Mutating a nanobody against a condensin subunit, one step at a time

The target is the condensin complex subunit 1 C-terminal domain-containing protein from Gnathostomata, the jawed vertebrates; the stretch used here may be a single domain of it. Condensin helps compact chromosomes for cell division. The binder is a nanobody, a single antibody domain that meets its target mainly through three loops, CDR1, CDR2 and CDR3. Every structure here, and every gain, loss or tie, was computed; none of it was measured in a lab.

Target sequence: MPQPPAPPPGATAIVYADLIPDLIMKLRTELDEIQELILKTLHFCLLVDTKHALHAEGISVLKTKLKHSSALIRSLAAQALIDISVPLEGKNKVCEEKVIPILVELLSDPESEVRASAAGALMFATITTQGE
Starting nanobody: QVQLQESGGGLVQAGGSLRLSCTASGRTFNIVLMGWFRQAPGKEREFVATVVVSKGNTDYADSVKGRFTISRDNAKNTVYLQMNSLKPEDTAVYYCAALALNEEDENRASLYWGQGTQVTVSS

Folding the sequences together gives this model.
């Protein structure tokens, strides 16, 4: 059962240590309103811990939400991909899961929020070590 | 491969203005995003502004909204950052960035950086 976001410092240790894999699992099958709440909650959880989501197929599930009919869900999924791509493991997994072409398509999305979030996700997923 | 050349940095009094330029050269046809980041001493590099090449839409960090404007000259492969109402907190090295898709592997993209230009805002 997704919950409204708690204040970040008070919720972080308890919620994400035990619930991140459950949130990823529920994201697959819940009604759209619940998916929105789950994605908003994941944003706060992923600011603190990305490993549990990465190990629960989080990128694969988020990828499927980038093509959702709801622009809000597409935007929230792209935002979660920004968060999960901060560590190098996340950057590598986004490339391995073939998310980049979908994010590029979203740069032409009709909704400005989706375009902005897709741009952010691409920049975090592709930070290279070879330019100066 | 893409090369980025910044210009326009310098020393300015608080409340003043500067305009940064960044010109892309090389294989620029696959560039999909251009933008600016900055890094102050002892801090991580942070996002400032981006522009999407195809549609021209822009995005800004909250700390610079209303004061900074990013724009692009399509004909010159150049982006600009107009910085108004500068504050000492804006002091940083400003980096131009460009995101380009890989021609041979659609699952990869590269982020290119310029060398950086120093902006110093004195009180």
């Amino acid at each position: 059962m997704p919950q409204p976001p708690a204040p970040p410092p008070g919720a972080t240790a308890i919620v994400y240590a035990d619930l991140i894999p459950d949130l990823i699992m529920k994201l697959r099958t819940e009604l759209d309103e619940i998916q929105e709440l789950i994605l908003k909650t994941l944003h706060f959880c992923l600011l603190v811990d990305t490993k549990h989501a990465l190990h629960a197929e989080g990128i694969s599930v988020l990828k499927t939400k980038l093509k959702h009919s709801s622009a809000l869900i597409r935007s929230l999924a792209a935002q979660a991909l920004i968060d999960i791509s901060v560590p190098l493991e996340g950057k590598n997994k986004v490339c391995e899961e073939k998310v980049i072409p979908i994010l590029v398509e979203l740069l032409s999305d009709p909704e400005s929020e989706v375009r902005a979030s897709a741009a952010g996700a691409l920049m975090f997923a592709t930070i290279t070590t070879q330019g100066e | 491969q893409v090369q980025l050349q910044e210009s326009g940095g310098g020393l300015v009094q608080a409340g003043g203005s500067l305009r940064l330029s960044c010109t892309a050269s090389g294989r620029t046809f696959n560039i999909v995003l251009m933008g600016w980041f900055r890094q102050a001493p002892g801090k991580e590099r942070e996002f400032v502004a981006t522009v999407v090449v195809s549609k021209g839409n822009t995005d800004y960090a909250d700390s610079v909204k209303g004061r900074f404007t990013i724009s692009r000259d399509n004909a010159k492969n150049t982006v600009y950052l107009q910085m108004n109402s500068l504050k000492p907190e804006d002091t940083a090295v400003y980096y131009c960035a460009a995101l380009a898709l890989n021609e041979e592997d659609e699952n990869r993209a590269s982020l290119y950086w310029g060398q950086g230009t120093q902006v110093t805002v004195s009180s």

Residues are numbered straight along each chain, not by an antibody scheme. The site on the target is mostly helical. Its greasy part includes I100, P101, V104, L107, A119, L122 and M123, with polar or charged residues such as K98, S108, R115 and E132 around it. In the starting model, binder residues V32 and L33 (CDR1) and L99 and L101 (CDR3) lay against the greasy part. K55 (CDR2) met S108, while E106 and N107 (CDR3) met P101, with N107 also touching K98. From the framework, F37 reached M123 and Q115 reached E132.

The first step was A to F at position 109, in CDR3. The small A109 made only slight contact with the target's T126. With A to F at position 109, predicted binding weakened, and the running best stayed as it was. The model offered no dependable placement for F109, so its contacts can't be read. The likely problem is bulk, a large ring where a methyl group had been.

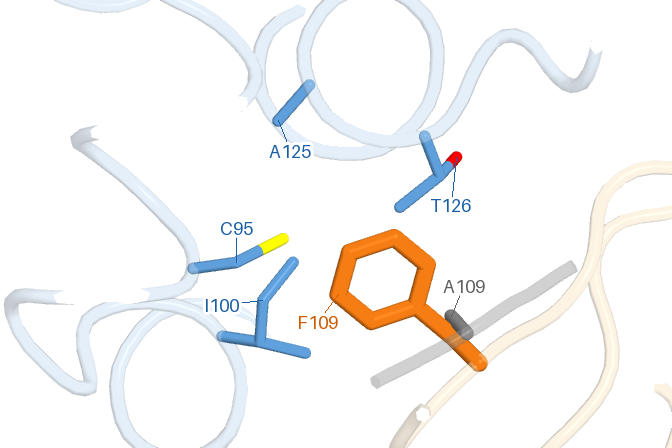
A to F at position 109, laid onto the earlier design's pose, with the old side chain in gray, the new one in orange and target residues C95, I100, A125 and T126 in blue. Each close-up shows one of several predicted models, with close polar atoms joined by dashes; the description keeps to bonds found in a majority of the models.

The next step paired two mutations, T to Y at position 50 in CDR2 and A to Y at position 109. T50 had grazed the target's M123, and A109 had grazed T126. My guess, going by the prediction, is that the pair weakens binding, so it was dropped. Again the model could not settle on a placement. Y109 is another big ring at a tight spot, which fits the previous step, but the two mutations were never separated.

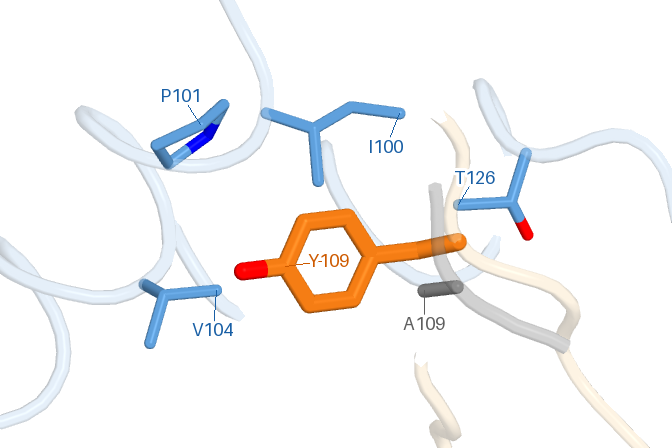
A to Y at position 109, with target residues I100, P101, V104 and T126.

Then came L to I at position 99, in CDR3, where L99 rested on the target's L122 and T126. According to the prediction, L to I at position 99 made the binder far better at holding the target, and it became the running best. I99 kept L122 and exchanged T126 for M123. The two side chains are equally greasy and equal in size, so shape is the obvious difference. One exchanged contact doesn't really explain so large a gain.

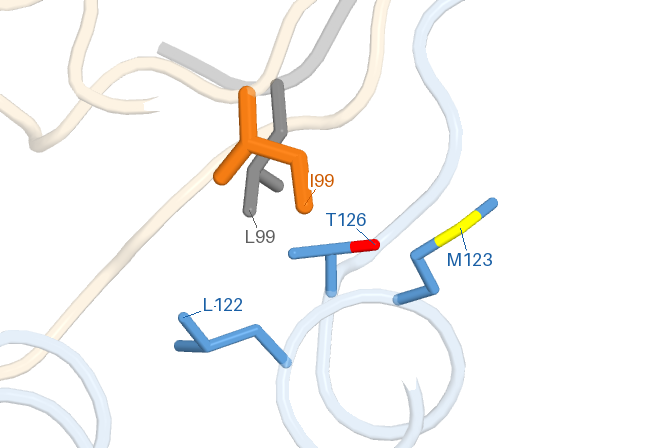
L to I at position 99, with target residues L122, M123 and T126.

Another pair followed in CDR3, N to W at position 107 and L to R at position 111. N107 had touched the target's K98 and P101, and L111 had rested on M123. Predicted binding to the target after the pair: reduced, tentatively, so neither was kept. W107 held the same two residues, and the side chain of R111 hydrogen bonded to T128 and to the backbone of M123. Yet L101 let go of V104, and E106 let go of P101. Putting a charge on a greasy patch may have cost more than the new bonds returned, though the pair can't be untangled.

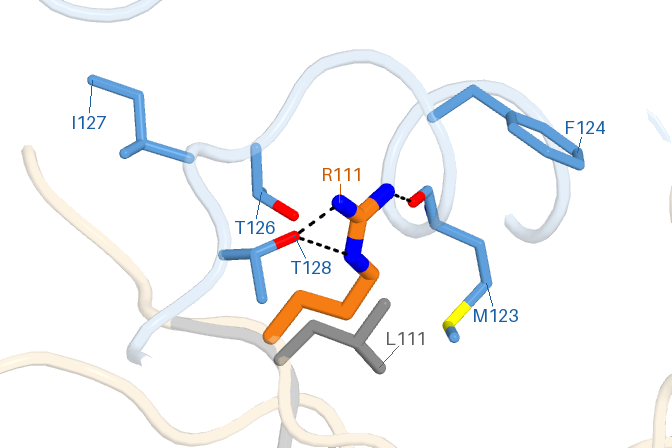
L to R at position 111, with target residues M123, F124, T126, I127 and T128.

R to D at position 108 came next, also in CDR3. R108 made only light contact with the target's I100. The prediction was that introducing D at position 108 would lower binding to the target by a wide margin, and R108 stayed. No reliable pose came with it. The mutation swaps a positive charge for a negative one in a loop already rich in acids, which may unsettle the loop itself. The faint contact with I100 doesn't account for the size of the loss.

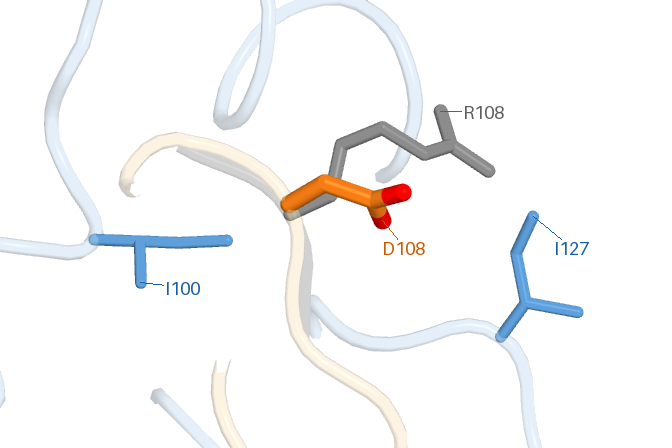
R to D at position 108, with target residues I100 and I127.

The next mutation was N to F at position 57, in CDR2, where N57 sat against the target's R115. With N to F at position 57, predicted binding improved greatly, and F57 joined the running best. The ring kept R115 and added S108, while V32 picked up L107. A likely reason is that a broad aromatic ring covers more of this surface than a small amide, and aromatic rings often sit well against arginine.

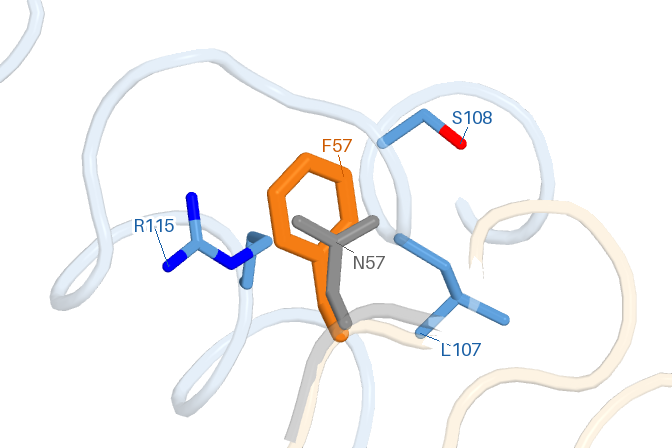
N to F at position 57, with target residues L107, S108 and R115.

V to T at position 52, also in CDR2, was tried next. V52 lay against the target's L107. My guess, following the prediction, is that V to T at position 52 leaves binding about unchanged, and the running best kept its V. T52 still rested on L107. Around it, V32 gained V104, I99 gained T126, and the backbones of L111 and the target's I127 hydrogen bonded, while R108 lost C95. V and T are close in size, which may be why the swap was tolerated.

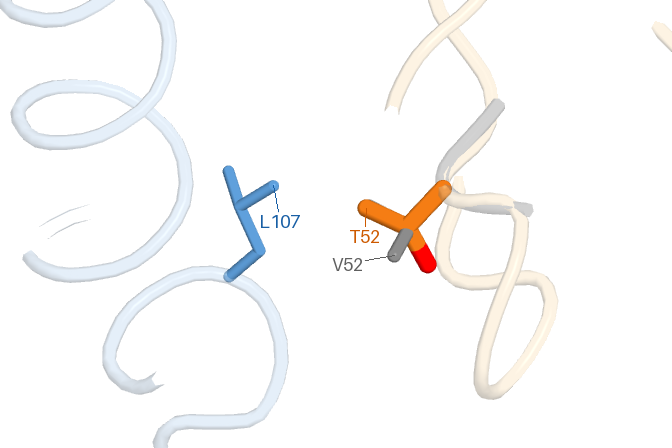
V to T at position 52, with target residue L107.

In CDR3, E to P at position 106 followed. E106 had packed against the target's P101. According to the prediction, E to P at position 106 made the binder no better or worse at holding the target, so E106 stayed. P106 only grazed I100 and P101, though I99 added T126. Since losing the acid cost little, its charge probably isn't doing much here.

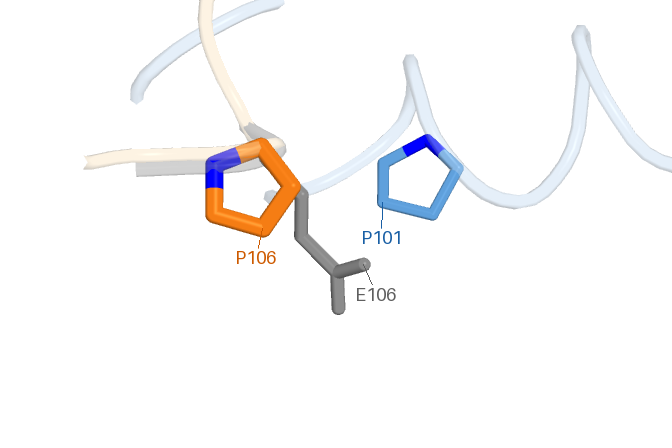
E to P at position 106, with target residue P101.

The next step was V to W at position 32, in CDR1, where V32 rested on the target's L107. Predicted binding to the target after V to W at position 32: reduced, tentatively, and V32 remained. The whole pose moved. W32 landed on I100 and V104, L33 gained L107, and R108 hydrogen bonded to N92, but L101 lost V104 and N107 lost both K98 and P101. The simplest reading is that the big side chain didn't fit and pushed the CDR3 contacts aside.

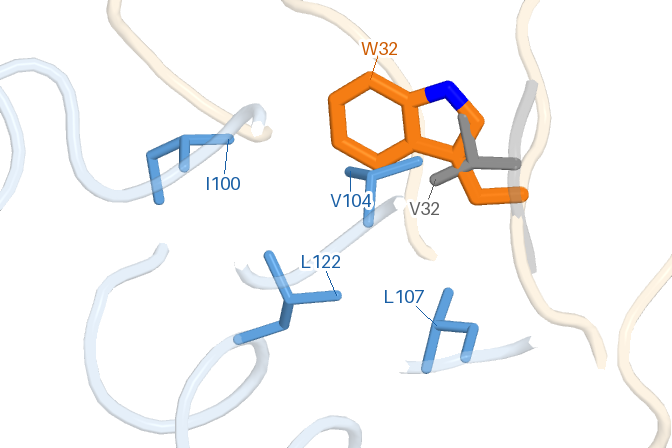
V to W at position 32, with target residues I100, V104, L107 and L122.

Position 32 was tried again, this time V to Y, with V32 still starting from L107. The prediction was that introducing Y there would lower binding to the target sharply, and it was not kept. Y32 moved to V104, and R108 lost C95. Bulk again seems a poor match, and Y also brings a polar hydroxyl to a greasy area. Those few changed contacts don't explain why Y fared worse than W.

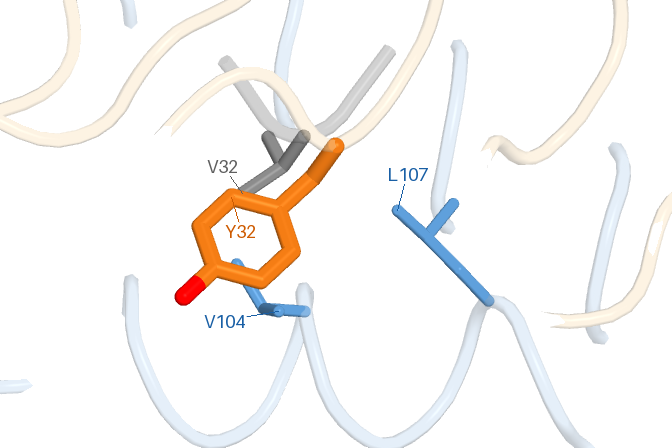
V to Y at position 32, with target residues V104 and L107.

Y to T at position 112, near the end of CDR3, came next. Y112 had no steady contact with the target. With Y to T at position 112, predicted binding held about steady, and the running best was left alone. T112 only brushed Q130. A side chain with so little to hold probably has little to lose.

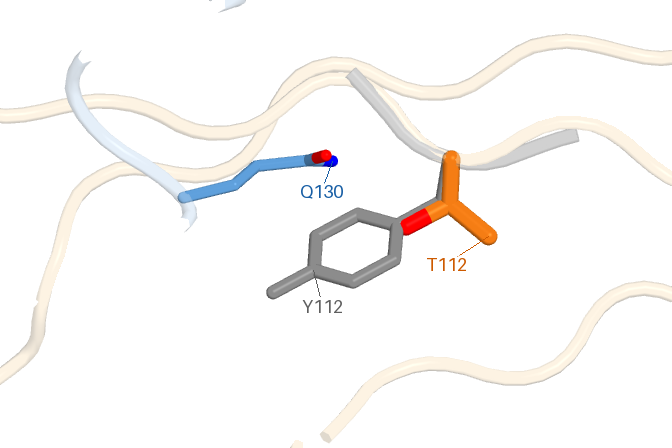
Y to T at position 112, with target residue Q130.

The next pair was L to W at position 111 and Y to F at position 112. L111 rested on the target's M123 and T126, while Y112 still had no steady partner. My guess, from the prediction, is that the pair leaves binding about unchanged, and it was set aside. W111 kept both residues, added T128, and its side chain hydrogen bonded to the backbone of M123; F112 found nothing steady. L33 gained L107 and F47 gained M123, but V32 lost L107 and A109 lost I100. These gains and losses may simply have cancelled.

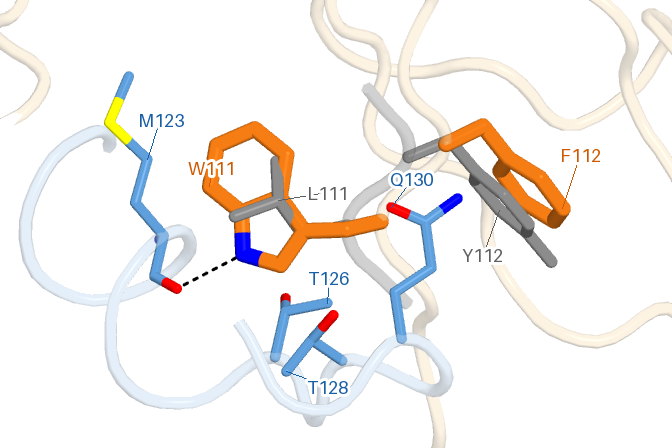
L to W at position 111 and Y to F at position 112, with target residues M123, T126, T128 and Q130.

In L to M at position 101, the old L101 sat on the target's V104. According to the prediction, the mutation made the binder no better or worse at holding the target, and L101 stayed. M101 kept V104 and reached I100, while N107 lost P101, R108 lost C95 and A109 lost I100. Both side chains are greasy and similar in size, which fits a near tie.

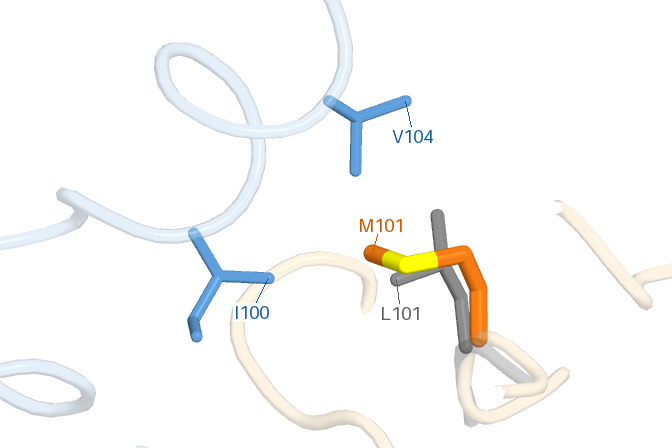
L to M at position 101, with target residues I100 and V104.

Then V to T at position 52 returned, now together with L to F at position 111. V52 lay on the target's L107, and L111 on M123 and T126. Predicted binding to the target after the pair: improved, tentatively, and both mutations entered the running best. T52 kept L107, while F111 kept its two residues and added I127. V32 gained V104, F47 gained M123, and A109 lost I100. T52 had made little difference alone, so F111 probably matters, by itself or alongside T52; it was never tried alone. Its greasy ring suits I127.

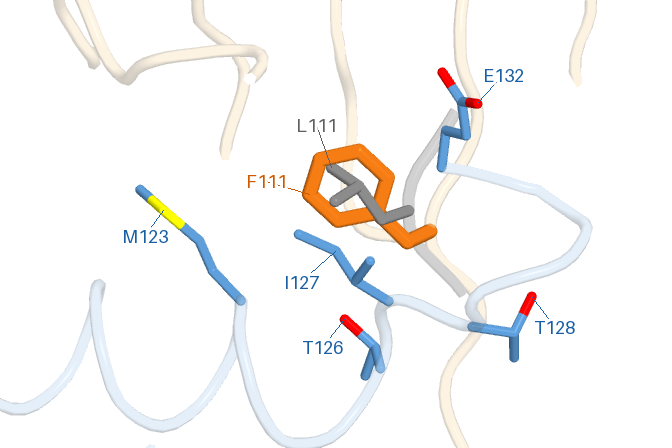
L to F at position 111, with target residues M123, T126, I127, T128 and E132.

The next step was F to H at position 57, where F57 covered the target's S108 and R115. The prediction was that introducing H at position 57 would leave binding to the target about intact, so F57 stayed. H57 kept R115 but lost S108. H is also a flat aromatic ring, which may be why it kept pace.

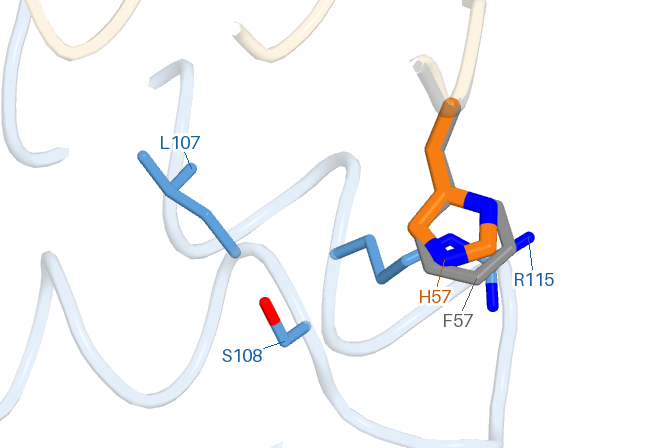
F to H at position 57, with target residues L107, S108 and R115.

That was the last step. The overall best is the running best from the paired mutations at 52 and 111, carrying I99, F57, T52 and F111, and it is predicted to bind far better than the starting nanobody.

Final nanobody: QVQLQESGGGLVQAGGSLRLSCTASGRTFNIVLMGWFRQAPGKEREFVATVTVSKGFTDYADSVKGRFTISRDNAKNTVYLQMNSLKPEDTAVYYCAAIALNEEDENRASFYWGQGTQVTVSS

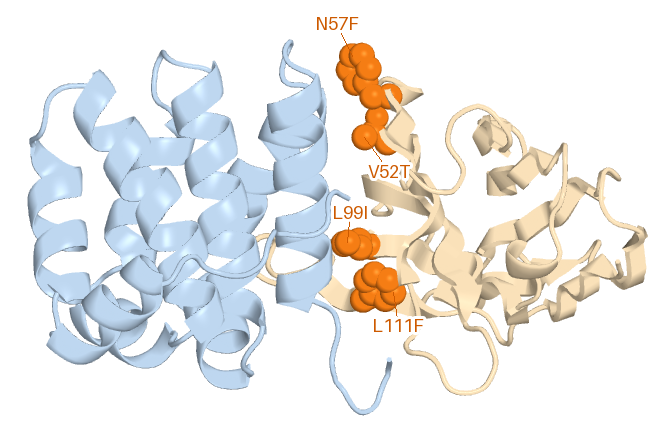
The whole complex, with the target in pale blue, the binder in pale orange and the side chains that differ from the start as orange spheres.

What does this target want from a binder? The predictions favor greasy side chains of the right size over the helical patch. At 32 they favor a compact V, resting on V104 and L107, over W or Y. At 99 they favor I over L, against L122 and M123. At 101, L and M do about equally well on V104. At 111 they lean toward F, which reaches M123, T126 and I127. W, tried with F112, was level with L, and R, tried with W107, did worse, so that lesson is less certain.

Near S108 and R115, an aromatic ring at 57 is favored over N, with F and H about level. Position 52 accepts V or T against L107. Framework residues help too: F37 and F47 sit on M123, and W113 packs on G131 and E132 and hydrogen bonds to the backbone of G131.

The predictions advise against large rings at 109, although Y was tested there only alongside Y50, and against an acid at 108. Positions 106 and 112 tolerated the changes tried, so they look like poor places to seek large gains.